Engineer: How does a small protein grip a site that mixes an exposed, greasy strand with acidic helices? The target is a DUF2513 domain-containing protein from Lactobacillaceae, and the binder is a 67-residue minibinder.

Target: MKLDHDCVRAILIWVESNVPVGNPRYTDELIDDLKSKWTEAEIIYCVAQLGEANLLDGGAVIQGGAIVINQVNKLTWKGHEYLDNIRDDGIWKETKATVFSKVGNASLSIISSLAAKLIETKLGL

Starting binder: MRLYVEKVDDGTYVLYDDDTDRPVAFDANGNVIPGSEDGPIKIVANTYEDAVRLARRFLPKYEIIEQ

Modelled complex:
Amino acid sequence: MKLDHDCVRAILIWVESNVPVGNPRYTDELIDDLKSKWTEAEIIYCVAQLGEANLLDGGAVIQGGAIVINQVNKLTWKGHEYLDNIRDDGIWKETKATVFSKVGNASLSIISSLAAKLIETKLGL
Amino acid sequence: MRLYVEKVDDGTYVLYDDDTDRPVAFDANGNVIPGSEDGPIKIVANTYEDAVRLARRFLPKYEIIEQ
Repeated sequence: MKLDHDCVRAILIWVESNVPVGNPRYTDELIDDLKSKWTEAEIIYCVAQLGEANLLDGGAVIQGGAIVINQVNKLTWKGHEYLDNIRDDGIWKETKATVFSKVGNASLSIISSLAAKLIETKLGL
Repeated sequence: MRLYVEKVDDGTYVLYDDDTDRPVAFDANGNVIPGSEDGPIKIVANTYEDAVRLARRFLPKYEIIEQ
């Protein structure tokens, strides 16, 4: 299943907004909020891949070849860094347009680096 | 098939098949998968109530026996 970068971004935003300290959530709530745009399978896959990439703690974890649906705990430090680079709608749109026009797709690391460069430009750096 | 929730040794709550008393896994369509298959989905919750809620959400075609 292909990793949908828009779905990934939506998941990270959702976790930041909905999973504060002392308010535990599970993946069913995340799916119900995002299902208008992506299928359950796409969302579960993205959650699991975010866990593999160490951007998200919990929700859907790969363990022993299985996807384990569990408690959504938090964004990791890496998750916060990635989201901070791509959270702005203008930056995100411009980042995607550049990736699509030049290479069609890119890793999260490349996407984050491109978004960071665009942010520096807007700041006059 | 009927399912139930049981607390396991690590303090979490897991779904079981009432007929076999074995843990269950399922696919993205909410079908319990017999035997070992690539990439089964499982539920692990920190409370009984959360395990039941997740089971009802992901496995709507199965009866969940409440205790």

Analyst: All the structures and binding effects here are computed, not measured. At the start, the binder's strand through Lys42 and Val44 pairs with the backbone of target Ile67 and Ile69. On the binder's helix, Arg53 and Arg57 meet acidic side chains, while Leu54 and Phe58 supply nonpolar contact.

Engineer: What does Arg53Glu do in that helix?

Analyst: Predicted binding is weaker. Arg53 forms a salt bridge with target Asp28, and glutamate would presumably turn attraction into repulsion, though the mutant cannot be placed reliably.

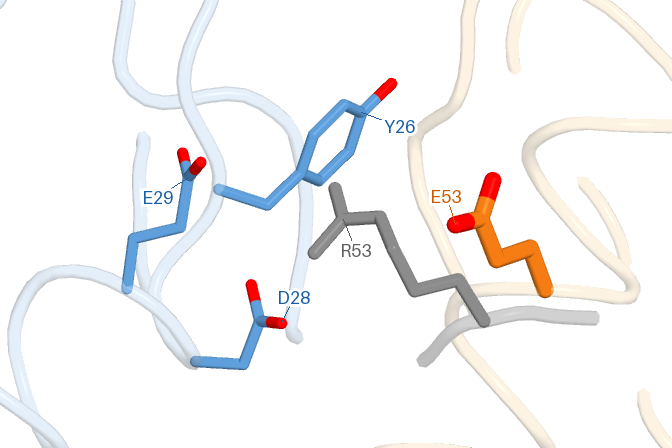
Arg53Glu overlaid on the earlier pose, with the old side chain gray, the new one orange, and target Tyr26, Asp28 and Glu29 blue. Throughout, dashed lines are the polar contacts of just the one model drawn; the discussion ignores those that don't recur across predictions.

Engineer: And Leu54Trp+Phe58Trp?

Analyst: It scores below the current lead. Leu54 rests against target Tyr26 and Asp28, and Phe58 against Asp28, Ile31 and Ile69. Tryptophans may be too bulky here, but the new arrangement is uncertain and neither substitution can be blamed alone.

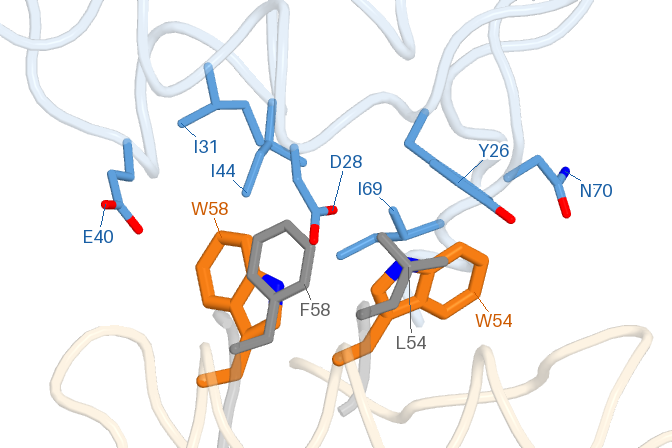
Leu54Trp+Phe58Trp among target residues including Tyr26, Asp28, Ile31 and Ile69.

Engineer: How about Arg53His?

Analyst: This is expected to be a weaker binder. Its contacts are unresolved, but histidine is shorter than arginine and mostly neutral, so it probably cannot replace the bridge to target Asp28.

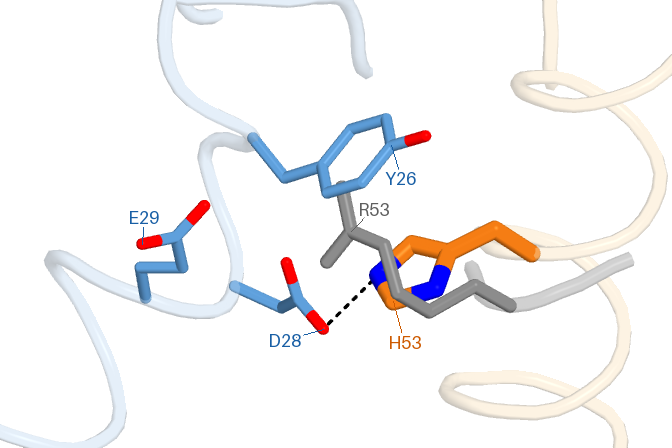
Arg53His beside target Tyr26, Asp28 and Glu29.

Engineer: What about Lys42Glu+Arg57Lys, spanning strand and helix?

Analyst: Predicted binding is weaker, with no dependable placement. Lys42 touches target Ala66, while Arg57 bridges to target Asp32 and Glu40. Extra negative charge may suit this acidic target poorly, or lysine may span those carboxylates less well.

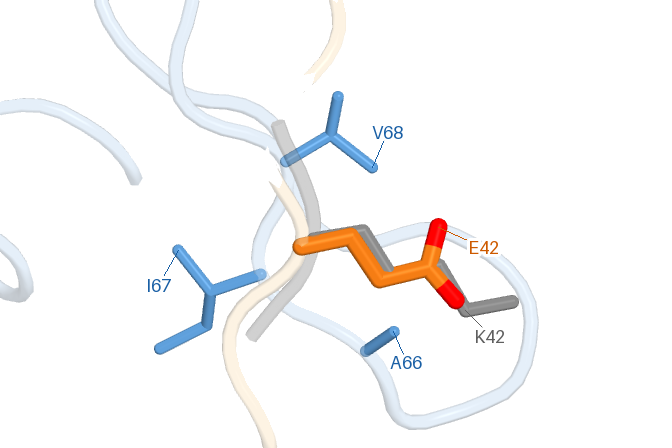
Lys42Glu beside target Ala66, Ile67 and Val68.

Engineer: And Leu54Val?

Analyst: It scores below the current lead. The geometry is uncertain, but valine branches close to the backbone and is less comfortable in a helix, which could disturb the fit against target Tyr26 and Asp28.

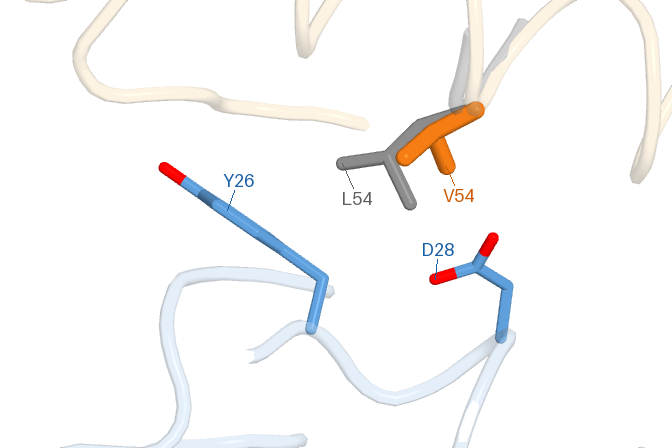
Leu54Val overlaid on the earlier pose, with target Tyr26 and Asp28.

Engineer: What happens with Arg53Trp+Leu54Ile?

Analyst: Predicted binding is far weaker, and no trustworthy complex emerges. Tryptophan cannot form the salt bridge to target Asp28, and isoleucine changes the shape facing target Tyr26. Either could contribute.

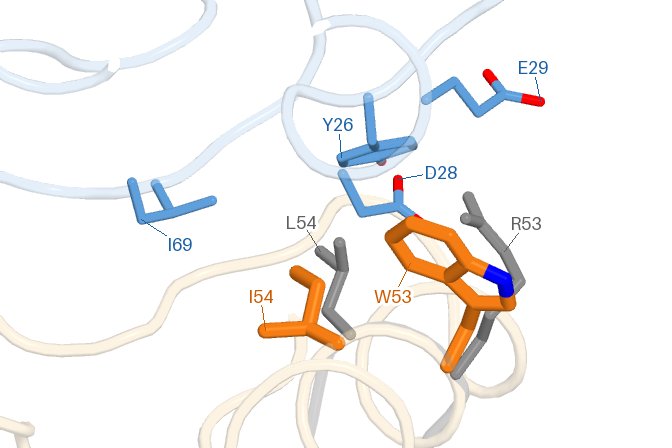
Arg53Trp+Leu54Ile overlaid on the earlier pose, with target Tyr26, Asp28, Glu29 and Ile69.

Engineer: And Leu54Met?

Analyst: It scores about level with the current lead, so leucine stays. Methionine keeps contact with target Tyr26 but not Asp28. Binder Asp50 gains a hydrogen bond to that tyrosine, while binder Ile41 leaves target Ile67. A flexible nonpolar chain seems acceptable here.

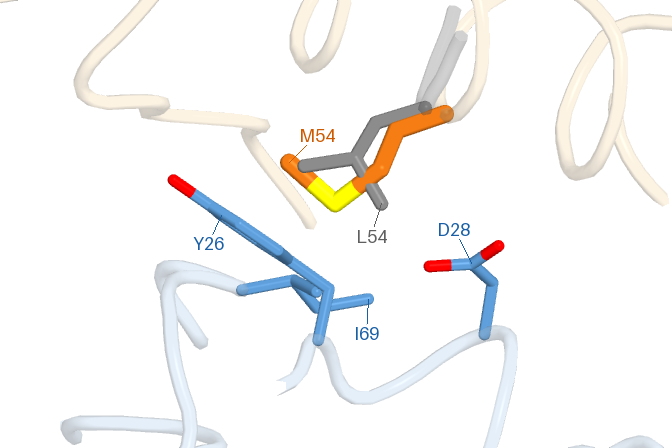
Leu54Met beside target Tyr26, Asp28 and Ile69.

Engineer: What about Pro40Val, in the loop before the pairing strand?

Analyst: Predicted binding is stronger, and this becomes the current lead. Like proline, valine touches target Ala66 and bonds backbone to backbone with Ile67, while binder Ile41 loses its contact with Ile67. These contacts do not explain the gain.

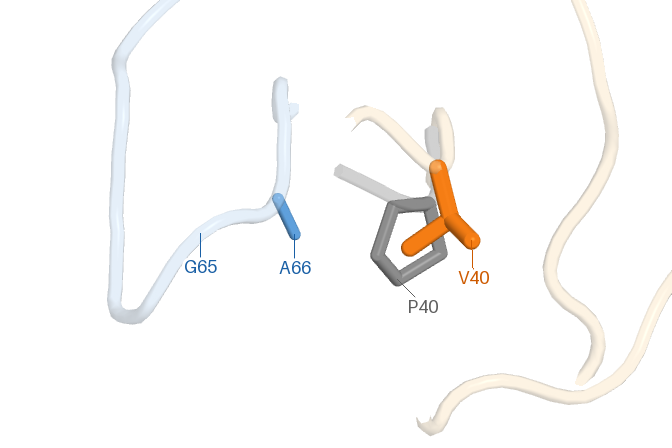
Pro40Val beside target Gly65 and Ala66.

Engineer: With Val40 in place, what does Val44Asn do?

Analyst: The mutant scores far below the current lead and has no reliable pose. Val44 lies against target Val68 and pairs with the backbone of Ile69. Asparagine is polar and less suited to a strand, which may loosen this stretch.

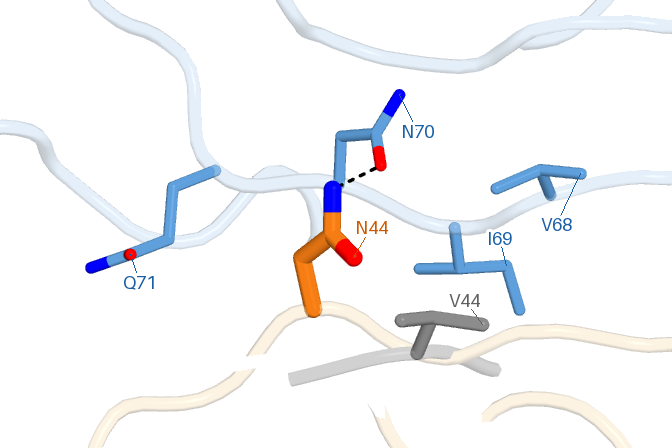
Val44Asn beside target Val68, Ile69, Asn70 and Gln71.

Engineer: And Ala28Ile+Val44Asn?

Analyst: It scores above the current lead, and both substitutions carry forward. In a binder loop, Ala28 touches only target Ala41, whereas Ile28 also reaches target Ile44, Tyr45 and Ile67. Binder Asn44 keeps the backbone pairing and trades contact with target Val68 for a hydrogen bond to Asn70. Binder Phe26 now pairs with target Ile67, as binder Gly39 and Val40 release their backbone bonds. Only Ala28Ile separates this from the previous mutant, so it earns the credit, probably by covering that hydrophobic patch.

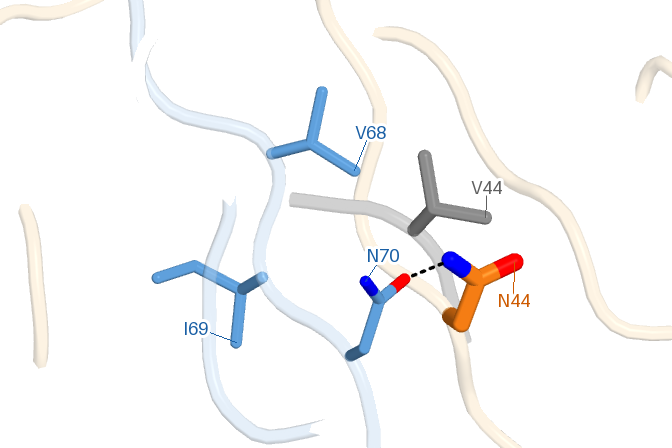
Val44Asn beside target Val68, Ile69 and Asn70.

Engineer: How does Ala45Gln+Asp50Ala fare?

Analyst: Predicted binding is far weaker. In the binder's loop, position 45 leaves target Tyr26 for Asn70 and the backbone of Ile69. In its helix, Ala50 still touches Tyr26 but lacks aspartate's hydrogen bond. The binder shifts and its Phe26 loses the target strand, so the new contacts apparently fail to compensate.

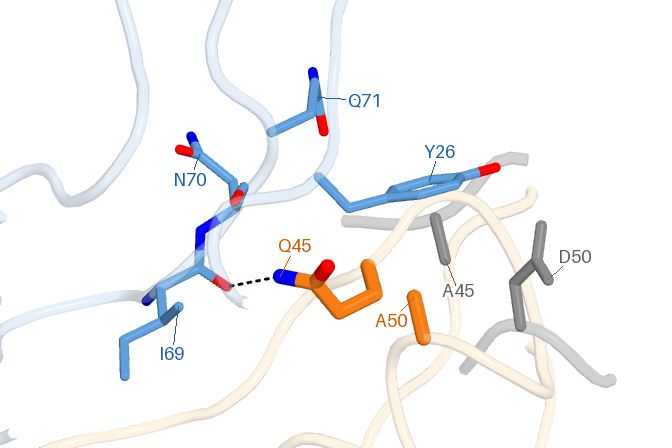
Ala45Gln+Asp50Ala beside target Tyr26, Ile69, Asn70 and Gln71.

Engineer: What about Phe26Val, in one of the binder's strands?

Analyst: This is expected to be a far weaker binder. Phe26 covers target Ile67 and Ile69, but valine touches only Ile67 and loses the backbone bond to it. Binder Ile28 also loses Ile67, suggesting that the larger ring helps seat the whole segment.

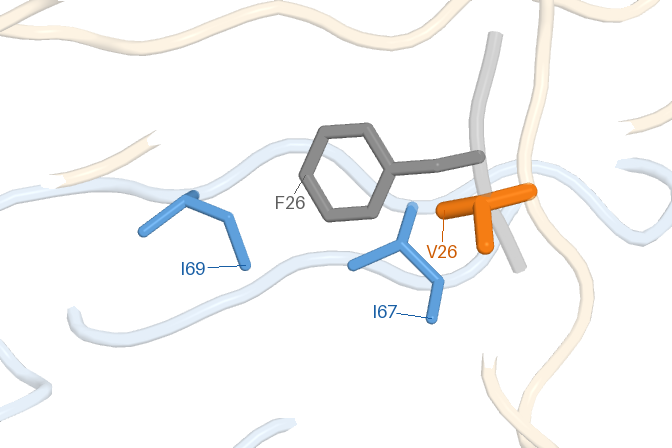
Phe26Val beside target Ile67 and Ile69.

Engineer: And Phe26Val+Arg57Asn?

Analyst: It scores far below the current lead, with its placement unclear. Asparagine removes a positive charge near target Lys35, but cannot make arginine's salt bridges to Asp32 and Glu40. Phe26Val is costly alone, so the share due to Arg57Asn is unknown.

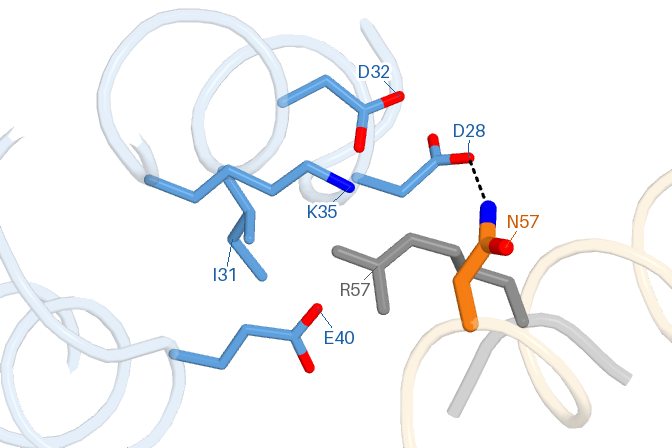
Arg57Asn among target Asp28, Ile31, Asp32, Lys35 and Glu40.

Engineer: What does Ile28Lys do?

Analyst: Predicted binding is far weaker. The new contacts are uncertain, but taking isoleucine's place against target Ala41, Ile44, Tyr45 and Ile67 would probably mean burying a charge in nonpolar surroundings.

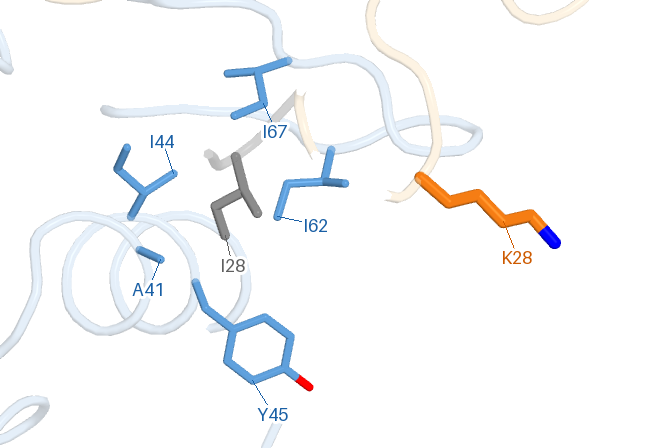
Ile28Lys overlaid on the earlier pose, with target Ala41, Ile44, Tyr45, Ile62 and Ile67.

Engineer: And Asn46Glu, in the loop before the helix?

Analyst: The mutant scores far below the current lead and cannot be positioned with confidence. Asn46 hydrogen-bonds to target Tyr26 and Gln71. Glutamate's side chain is longer, charged and unable to donate a hydrogen bond, so it may not fit that network.

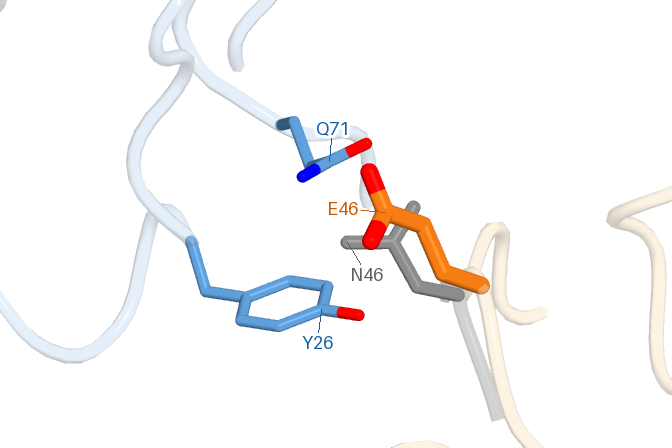
Asn46Glu beside target Tyr26 and Gln71.

Engineer: How about Phe26Val+Asn46Val?

Analyst: It is expected to be a far weaker binder, with no clear pose. The ring over target Ile67 and Ile69 is gone, as is the amide facing target Tyr26 and Gln71. Losing the ring could be explanation enough.

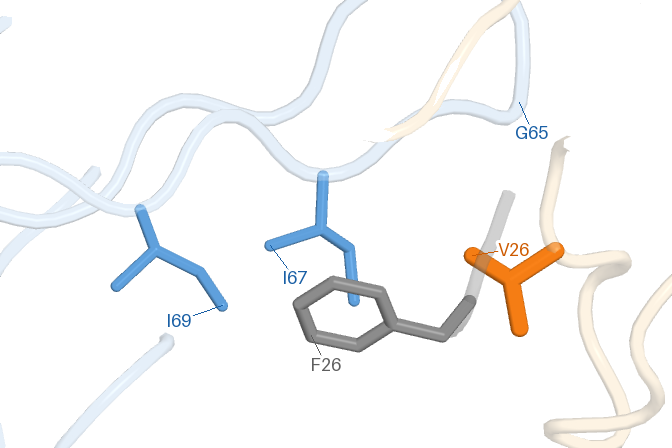
Phe26Val beside target Gly65, Ile67 and Ile69.

Engineer: What happens with Ile41Ser?

Analyst: Predicted binding is far stronger, making this the current lead. Ile41, in a binder loop, has no consistent target contact by this stage, whereas serine hydrogen-bonds to the backbone of target Ile67. A small polar residue plausibly satisfies an exposed group on the strand's edge.

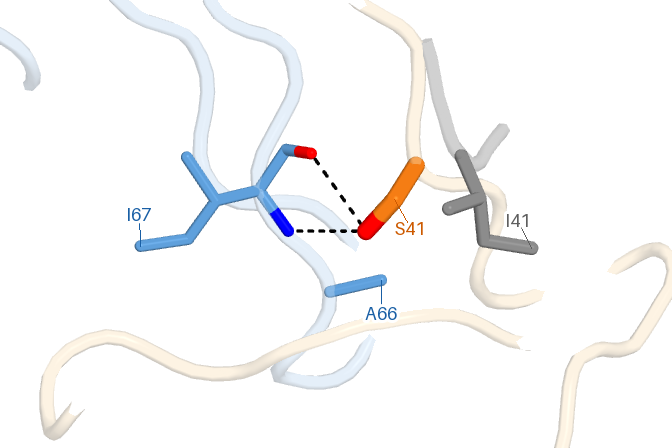
Ile41Ser beside target Ala66 and Ile67.

Engineer: And Ile33Tyr?

Analyst: Predicted binding is about unchanged, so isoleucine stays. From its binder strand, Ile33 touches target Ala66, while tyrosine instead hydrogen-bonds to the backbone of Gly65 and Ala66. The exchange appears roughly even.

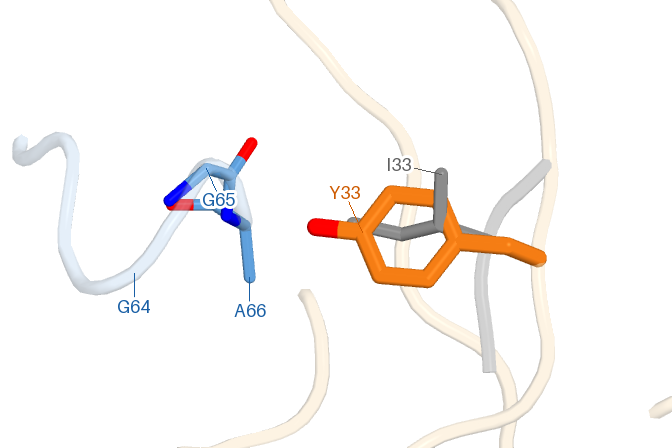
Ile33Tyr beside target Gly64, Gly65 and Ala66.

Engineer: What about Ala45Trp+Leu54Val?

Analyst: It scores far below the current lead. Both positions still touch target Tyr26, but the binder moves. Its Phe26 switches backbone partner from target Ile67 to Ile69, and its Ile28 leaves target Ala41. Tryptophan's bulk may force this slip, though Leu54Val is also unfavorable alone in the starting design.

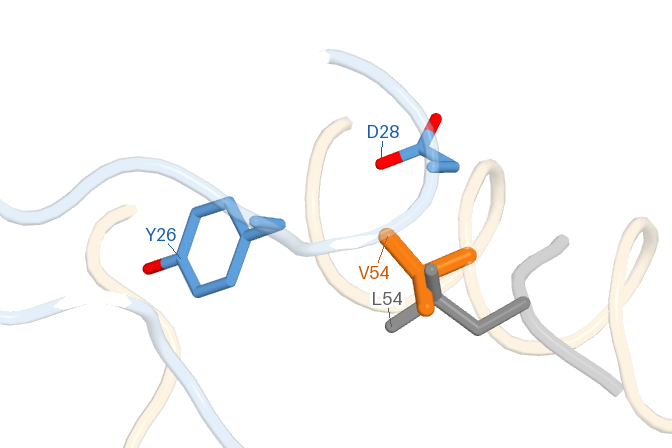
Leu54Val beside target Tyr26 and Asp28.

Engineer: Which design ranks highest overall?

Analyst: The one carrying Ala28Ile+Pro40Val+Ile41Ser+Val44Asn. Its predicted binding is far stronger than the start's, and its interface is modelled with confidence.

Its sequence is: MRLYVEKVDDGTYVLYDDDTDRPVAFDINGNVIPGSEDGVSKINANTYEDAVRLARRFLPKYEIIEQ

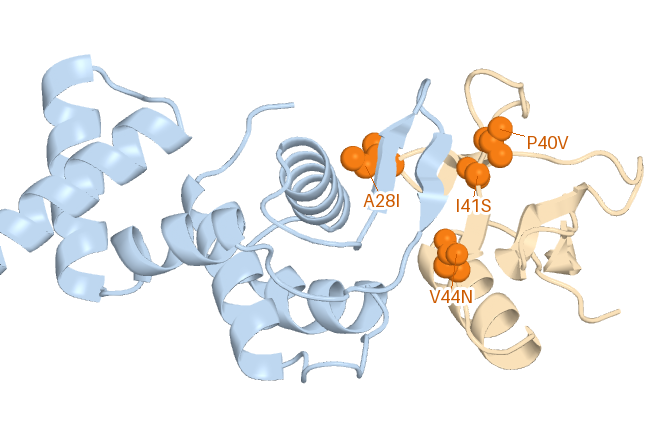
The whole final complex, with the target pale blue, the binder pale orange and the side chains that differ from the start as orange spheres.

Engineer: So what does this target want from a binder?

Analyst: The predictions favor backbone pairing with target Ile67 and Ile69 through binder positions 26, 42 and 44, with hydrophobic cover from binder Phe26 and Ile28. A small hydrogen-bonding residue suits position 41, and valine is preferred to proline at 40, at least in the starting design. Asn44 scores well only alongside Ile28.

Around target Tyr26, they favor the binder's small Ala45, hydrogen-bonding Asn46 and Asp50, and leucine or methionine at 54. The top design keeps Arg53 and Arg57 against target Asp28, Asp32 and Glu40, and Phe58 against the neighboring isoleucines.

They disfavor lysine at binder position 28, glutamate at 46, valine at 26 or 54, and losing the positive charge at 53. Tryptophan at 45, 54 or 58 also looks unfavorable, although that evidence comes only from paired substitutions.